A binder for this site on the DUF3291 domain-containing protein from Bacillales had to match a chemically mixed surface. Helices presented arginines and lysines alongside exposed leucine, methionine and tryptophan, while a strand interspersed acidic and hydrophobic side chains. The problem was to cover the nonpolar groups without leaving nearby charges buried and unpaired.

Target sequence: MFISVTRLHLSGKRKLPGFSLHTLRSTIQLKKAPGLKFSSFNKEGWTTFWTLTVWENKEMMRNYRNTGHHLEAMKASWKLADELEYIHWESGNIPIWDECKRKLHAEYGRG

Starting nanobody (VHH) and first baseline: QVQLVETGGGLVQPGGSLRLSCTASGFTFKIPLLYWVRQAPGKGLEWLSEIGYKKDDKSYADSVKGRFTISRDNAKNTLYLQMNSLQPDDTAVYFCAKSGTRRDGSGILTDYWGQGTQVTVSS

This is the structural model for those sequences.
């Protein structure tokens, strides 16, 4: 299975309405995405948002990422967020959030 | 500051070719993922191609595979999209973009897009 973890930090609370609209539209697209095995979301305070998605393969994740509302969100990200971090790996198991957060922070030198 | 500037757009006949250039500054060019996206009139965004850290790490959308070639020249800080066998439905604004990463020295940790260049394929 192909694991994708994303951490987004909004540049301020005033970005929440625009972010929420993009997130709603991307989530609708996600629920219909071919090859999606699992998804989970995690919120840290008002401005930090984590996304875990698990895919049959990398190509199916790329097809979701690069189309529709998610691609529009990628274009808008620099207007809404000051951090957007991600990691990918392959695993036979769906990770728990502690593992996802440790792996991403280690990739970005935090730990 | 980060700049991505697309050039090389214009009017071309069906079956023709164009090469788009994206000149970059304000970051270590070879570090981020670089990609091309287009937006046709009245349509949504369509991702076309990406090139990763290694020059051979390239991917293409099915709609352009075999006709478009992504490449880059690290010495010139320039990303290219060679577009062959152009058809009227390739008419769009073409954007180049980079992924966010702390390693490129830009201070921009989100994706960042250029302003776009117009390509028109018409008889």
């Amino acid at each position: 299975m192909f694991i994708s973890v994303t951490r987004l930090h909004l540049s301020g609370k005033r970005k929440l309405p625009g972010f929420s609209l993009h997130t709603l539209r991307s989530t609708i697209q996600l629920k219909k995405a071919p090859g999606l095995k699992f998804s989970s979301f995690n919120k840290e305070g008002w401005t930090t948002f984590w996304t875990l998605t698990v895919w049959e393969n990398k190509e199916m994740m790329r097809n979701y990422r690069n189309t529709g509302h998610h691609l529009e969100a990628m274009k808008a990200s620099w207007k809404l967020a000051d951090e957007l971090e991600y990691i990918h790996w392959e695993s036979g198991n769906i990770p728990i959030w502690d593992e996802c957060k440790r792996k991403l922070h280690a990739e970005y030198g935090r730990g | 500051q980060v700049q991505l500037v697309e050039t090389g757009g214009g009017l071309v006949q069906p079956g023709g070719s164009l090469r788009l250039s994206c000149t970059a500054s304000g970051f270590t060019f070879k570090i981020p993922l670089l990609y091309w996206v287009r937006q046709a009139p009245g349509k949504g965004l369509e991702w076309l191609s990406e090139i990763g850290y290694k020059k051979d790490d390239k991917s293409y959308a099915d709609s352009v595979k075999g006709r478009f070639t992504i490449s880059r020249d690290n010495a010139k800080n320039t990303l290219y999209l060679q577009m062959n066998s152009l058809q009227p439905d390739d008419t769009a604004v073409y954007f180049c973009a980079k992924s966010g990463t702390r390693r490129d020295g830009s201070g921009i940790l989100t994706d960042y897009w250029g302003q776009g260049t117009q390509v028109t394929v018409s008889s």

All structures were modelled, so every effect on binding is a prediction and not a measurement. Numbering runs sequentially along each chain and follows no antibody scheme.

Y35L/Y112F changed two binder tyrosines: Tyr35 in CDR1, which rested on target Met74, and Tyr112 in CDR3, which lay against target Trp78. The mutant was a poorer predicted binder than the baseline. It could not be placed reliably on the target. Losing the ring at 35 or the hydroxyl at 112 may have loosened the fit, but the two were not separated.

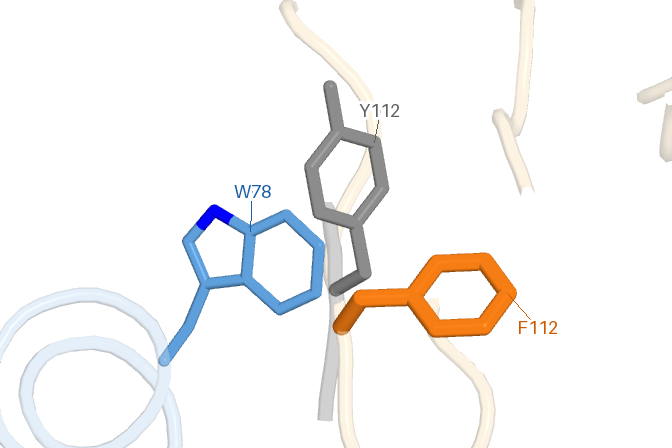
Y112F beside target Trp78, with the old side chain in gray, the new one in orange and target residues in blue. Only one of the repeated predictions is pictured each time, with dashes for its possible hydrogen bonds; the text goes by what most predictions agree on, which may be fewer bonds.

Y35G/D111M removed the side chain that covered target Met74 and replaced CDR3 Asp111, which only grazed target Met74, Ser77 and Trp78. This pair gave a poorer predicted binder, with no dependable pose. Both mutants lacking Tyr35 had lost ground, consistent with a useful aromatic contact, although each carried a second change.

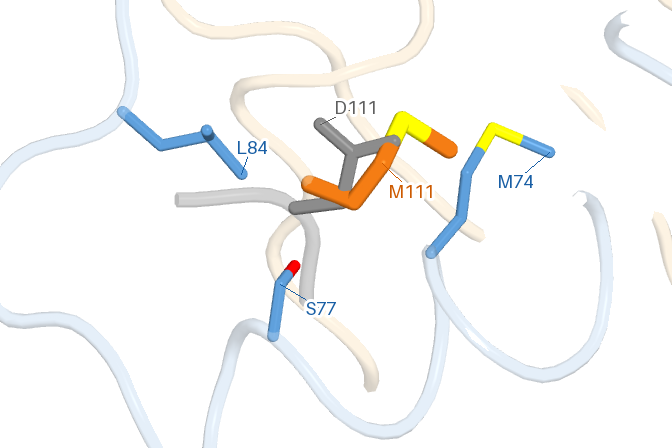
D111M with target Met74, Ser77 and Leu84.

R102W replaced a CDR3 arginine that formed a salt bridge with target Glu85 and leaned on Tyr108, close to the like charge of target Arg110. The result was a poorer predicted binder whose contacts remained uncertain. Any relief of repulsion was probably outweighed by the lost ion pair or the bulk of the rigid indole.

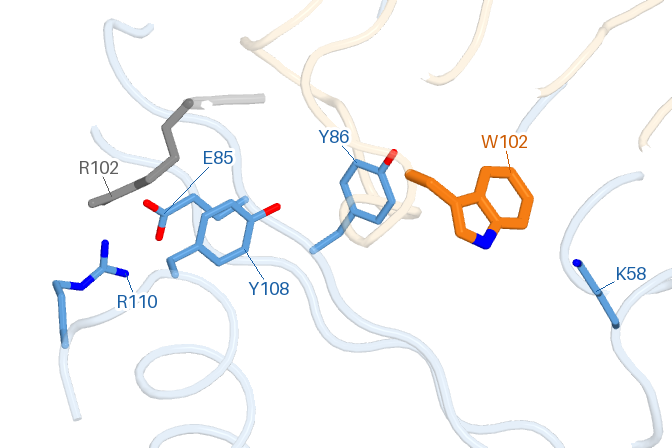
R102W laid onto the baseline pose, near target Glu85, Tyr108 and Arg110.

R103F put phenylalanine in place of the neighbouring arginine, which paired with target Glu107. Compared with the baseline, it was a poorer predicted binder. No reliable pose emerged, but a neutral ring cannot balance a carboxylate, suggesting that this salt bridge mattered in the starting design.

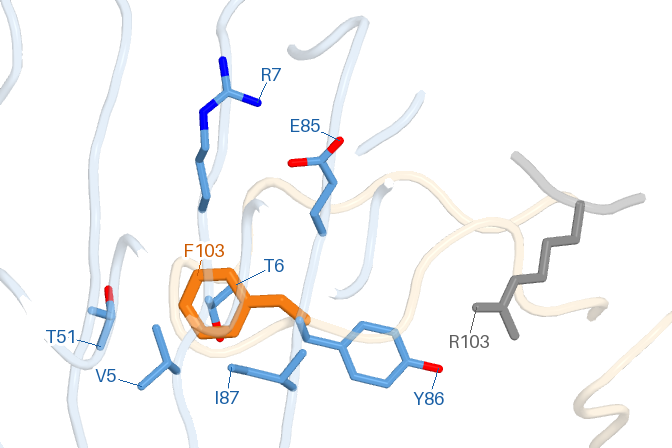
R103F laid onto the baseline pose, with target Arg7, Glu85, Tyr86 and Ile87.

E50R reversed the charge of CDR2 Glu50, which bridged to the target's helical Arg62 and Arg65. The reversal made a poorer predicted binder, and its placement was unresolved. The likely cause was a positive side chain facing two arginines where a negative one had attracted them.

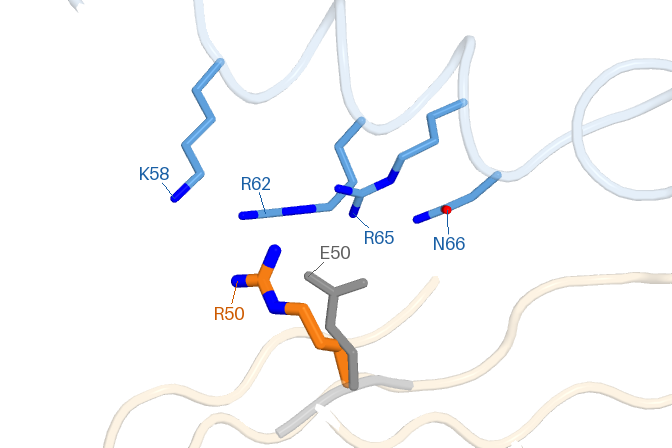
E50R laid onto the baseline pose, with target Lys58, Arg62, Arg65 and Asn66.

E50M/R103H exchanged both the acid facing target Arg62 and Arg65 and the arginine paired with target Glu107. A poorer predicted binder resulted, again without a trustworthy pose. Methionine is uncharged and histidine mostly neutral, so lost attraction at either site could have been responsible.

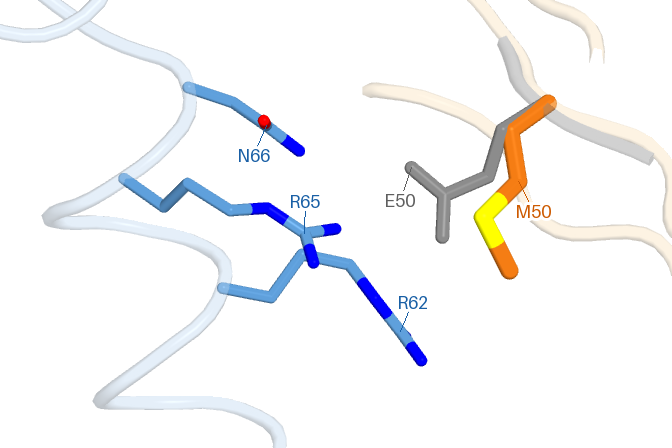
E50M laid onto the baseline pose, with target Arg62, Arg65 and Asn66.

E50K/L109M placed lysine opposite the same target arginines and altered CDR3 Leu109, which lay against target Glu83 and shared a backbone hydrogen bond with Leu84. This mutant was a poorer predicted binder. Its contacts could not be assigned. Charge reversal was the simpler explanation, given E50R and the fact that methionine can make the same backbone bond as leucine.

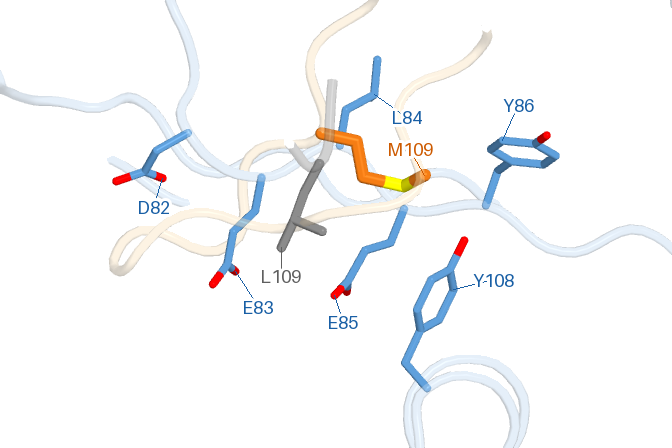
L109M laid onto the baseline pose, with target Asp82, Glu83, Leu84 and Glu85.

D104H changed a CDR3 aspartate that had no persistent contact with the target. The mutant was a better predicted binder and became the baseline. His104 only brushed target Tyr108. Elsewhere, binder Asp111 gained a backbone hydrogen bond to target Ser77, and framework Leu45 lost its packing against target Lys75. The histidine's own contact hardly explained the gain; removing a negative charge near an acidic surface may have let the loop settle differently.

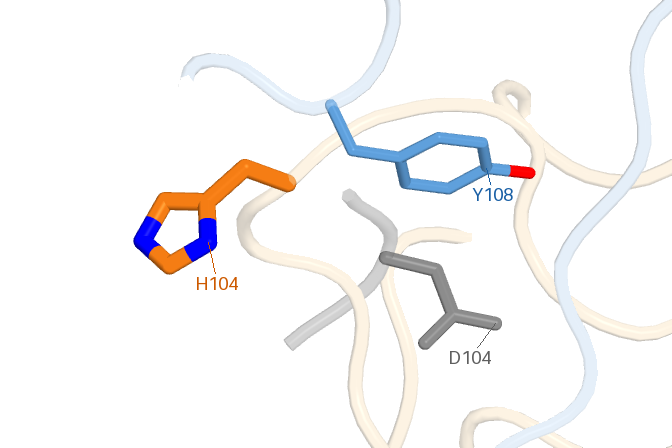
D104H near target Tyr108, with the earlier binder laid onto the new pose.

F29E/T101S/R102K was made on this His104 baseline. CDR1 Phe29 had no lasting target contact, Thr101 skimmed target Leu84 and Tyr108, and Arg102 now touched target Tyr86, Glu107 and Tyr108 only lightly. Together the changes gave a better predicted binder, and all three were carried forward. Lys102 formed a salt bridge with target Glu107, hydrogen-bonded to the Tyr86 backbone and lay along Tyr108. Glu29 made no steady contact, and Ser101 just reached target Tyr108. The lysine's compact charged tip was the likeliest contributor, though it was never tested alone.

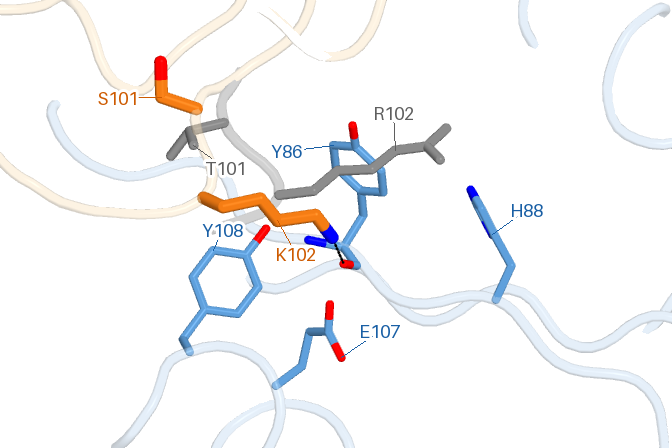
R102K and T101S with target Tyr86, His88, Glu107 and Tyr108.

S101F/K102Y put aromatic rings in place of Ser101, at the edge of target Tyr108, and Lys102, which engaged target Tyr86, Glu107 and Tyr108. It was a poorer predicted binder than the baseline. Phe101 still made only glancing contact. Tyr102 packed against target Tyr108 and made a backbone hydrogen bond to it, but the Glu107 salt bridge and Tyr86 bond were gone. The added aromatic surface apparently did not repay those polar losses.

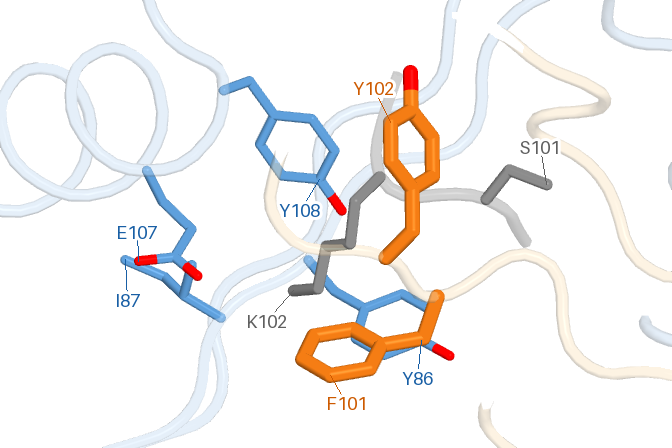
K102Y and S101F with target Tyr86, Ile87, Glu107 and Tyr108.

K102R/T110F swapped the lysine at target Glu107 for arginine and enlarged CDR3 Thr110, which nestled among target Ser77, Trp78, Ala81, Asp82 and Leu84. The outcome was a far poorer predicted binder with no reliable pose. Threonine sat where the target's helix gave way to its strand, and a phenyl ring probably did not fit there. The arginine may have added to the cost.

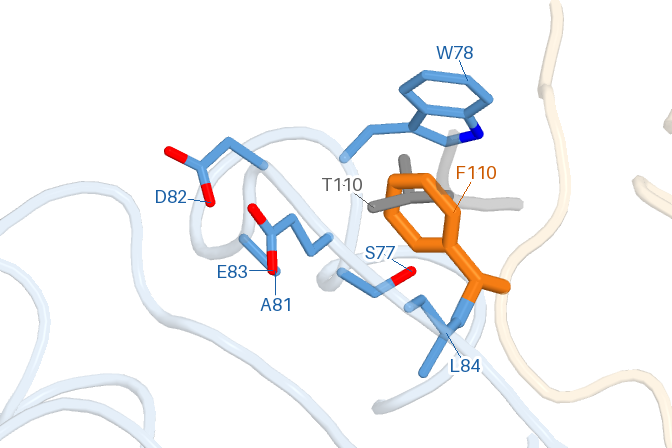
T110F among target Ser77, Trp78, Ala81, Asp82, Glu83 and Leu84.

S99I/K102R/T110F combined those two changes with isoleucine at CDR3 Ser99, which had faint contact with target Tyr86. This too was a far poorer predicted binder than the baseline, and its pose was uncertain. Extra hydrophobic bulk at 99 did not rescue the pair, and its own effect could not be judged.

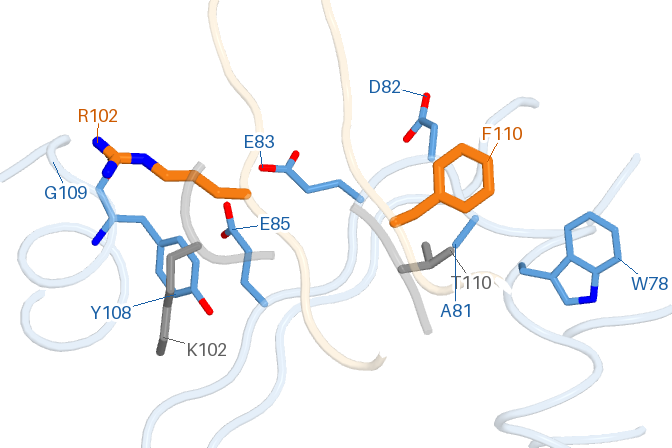
T110F and K102R with target Trp78, Ala81, Asp82, Glu85 and Tyr108.

E50Q/L109E neutralised the partner of target Arg62 and Arg65 and put an acid at Leu109, which by now only skirted target Asp82, Glu83 and Leu84. A far poorer predicted binder followed, with no interpretable contacts. Glutamine kept the shape of glutamate without its charge, while Glu109 would have approached two target carboxylates. Either mismatch could have contributed.

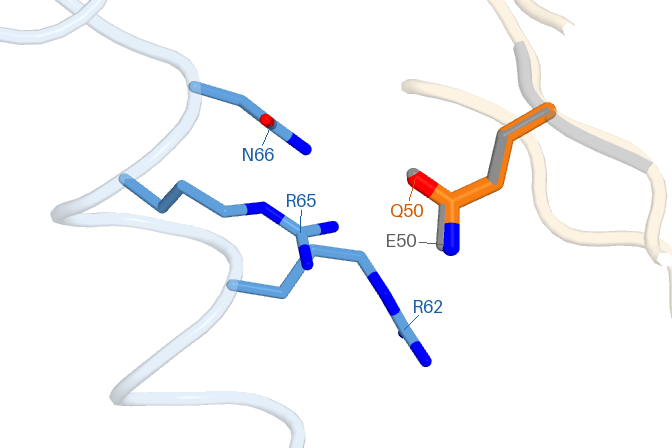
E50Q laid onto the baseline pose, with target Arg62, Arg65 and Asn66.

S101R/L109Q/D111N altered three CDR3 residues: Ser101 near target Tyr108, Leu109 loosely against the target strand, and Asp111 with its backbone hydrogen bond to target Ser77. The mutant proved a far poorer predicted binder. It had no dependable pose, and the earlier contacts did not explain so large a drop.

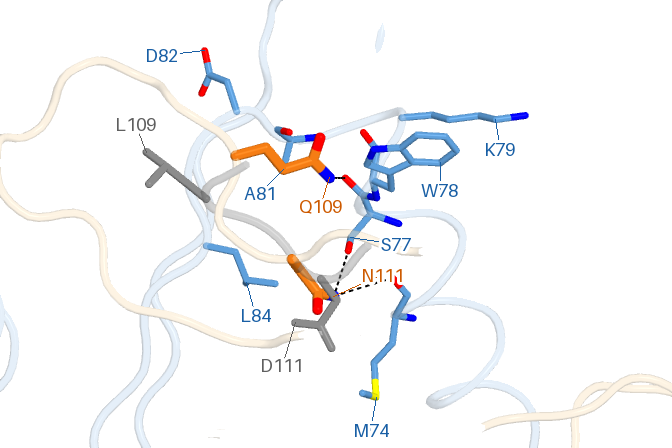
D111N and L109Q with target Met74, Ser77, Trp78, Asp82 and Leu84.

S101N/K102S/Y112A changed the serine beside target Tyr108 and shortened both the lysine paired with target Glu107 and the tyrosine on target Trp78. Against the baseline, this was a far poorer predicted binder, and its placement was unresolved. Giving up a salt bridge and an aromatic contact at once was the probable cause, with each change's share unknown.

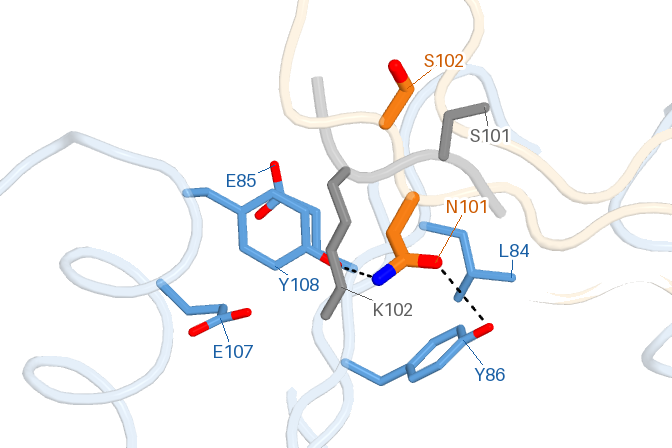
K102S and S101N with target Leu84, Glu85, Tyr86, Glu107 and Tyr108.

G100P/L109S replaced two CDR3 residues in marginal contact with the target strand, Gly100 near Leu84 and Tyr86, and Leu109 near Asp82, Glu83 and Leu84. The mutant was a far better predicted binder and became the baseline. Pro100 packed against target Leu84 and Tyr86, while Ser109 sat against Glu83 and hydrogen-bonded to the Leu84 backbone. Binder Phe95 and Asp111 gained packing with target Lys75 and Met74, respectively, although Lys102 lost its packing with target Tyr108. Proline may have stiffened the loop while adding nonpolar surface, and the small serine may have allowed a closer approach to the strand. Neither change was isolated.

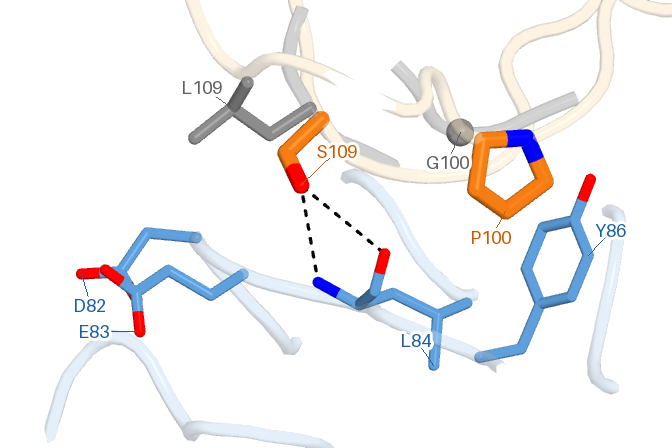
L109S and G100P with target Asp82, Glu83, Leu84 and Tyr86.

Y112P put proline in place of the CDR3 tyrosine lying against target Trp78. This single change made a far poorer predicted binder that could not be placed reliably. Proline removes both the aromatic ring and the backbone amide hydrogen, so lost packing and a distorted loop base were both plausible causes.

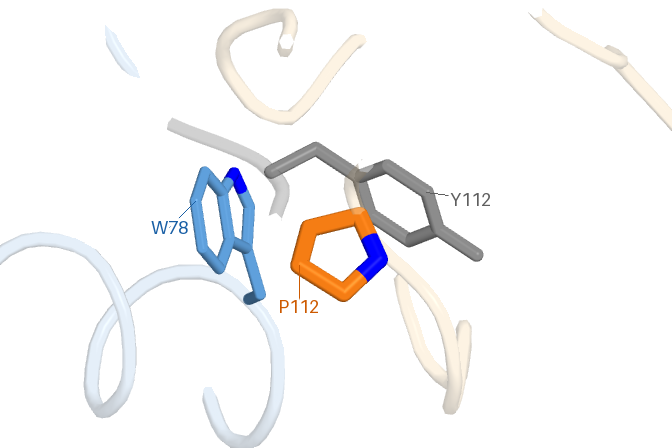
Y112P beside target Trp78.

The best design overall carried F29E/G100P/T101S/R102K/D104H/L109S. It was a far better predicted binder than the start, and its interface was modelled with confidence.

Final sequence: QVQLVETGGGLVQPGGSLRLSCTASGFTEKIPLLYWVRQAPGKGLEWLSEIGYKKDDKSYADSVKGRFTISRDNAKNTLYLQMNSLQPDDTAVYFCAKSPSKRHGSGISTDYWGQGTQVTVSS

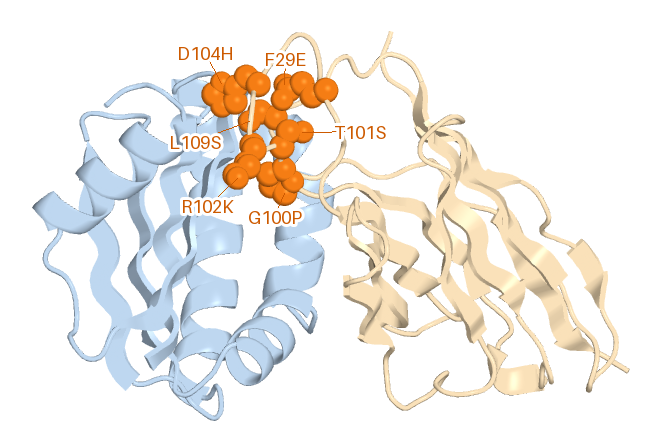
The whole final complex, with the target in pale blue, the binder in pale orange and side chains that differ from the start as orange spheres.

Along the target's helices, the predictions favored an acid at binder position 50 facing Arg62 and Arg65, supported by a hydrogen bond from binder Ser59 to Arg62. They also favored keeping Tyr35 on target Met74 and Tyr112 on target Trp78. Framework Val37, Leu45, Trp47, Phe95 and Trp113 covered target Asn66, Leu71, Glu72 and Lys75, although these positions were never varied.

Around the strand, the predictions favored compact CDR3 side chains: proline at 100 against target Leu84 and Tyr86, serine at 109 bonding to the Leu84 backbone, and threonine at 110 among Ser77, Trp78, Ala81 and Leu84. Binder Lys102 supplied the positive partner for target Glu107, a role Arg103 had held at the start. Histidine was preferred to aspartate at 104, and in the final model it hydrogen-bonded to target Glu85.

The predictions disfavored neutral or positive residues at binder position 50, aromatic replacements at 102 or 103, a bulky ring at 110, an acid at 109 and proline at 112. Several of these rested on combined changes, and the clearest evidence came from E50R, R102W, R103F and Y112P, each tested alone.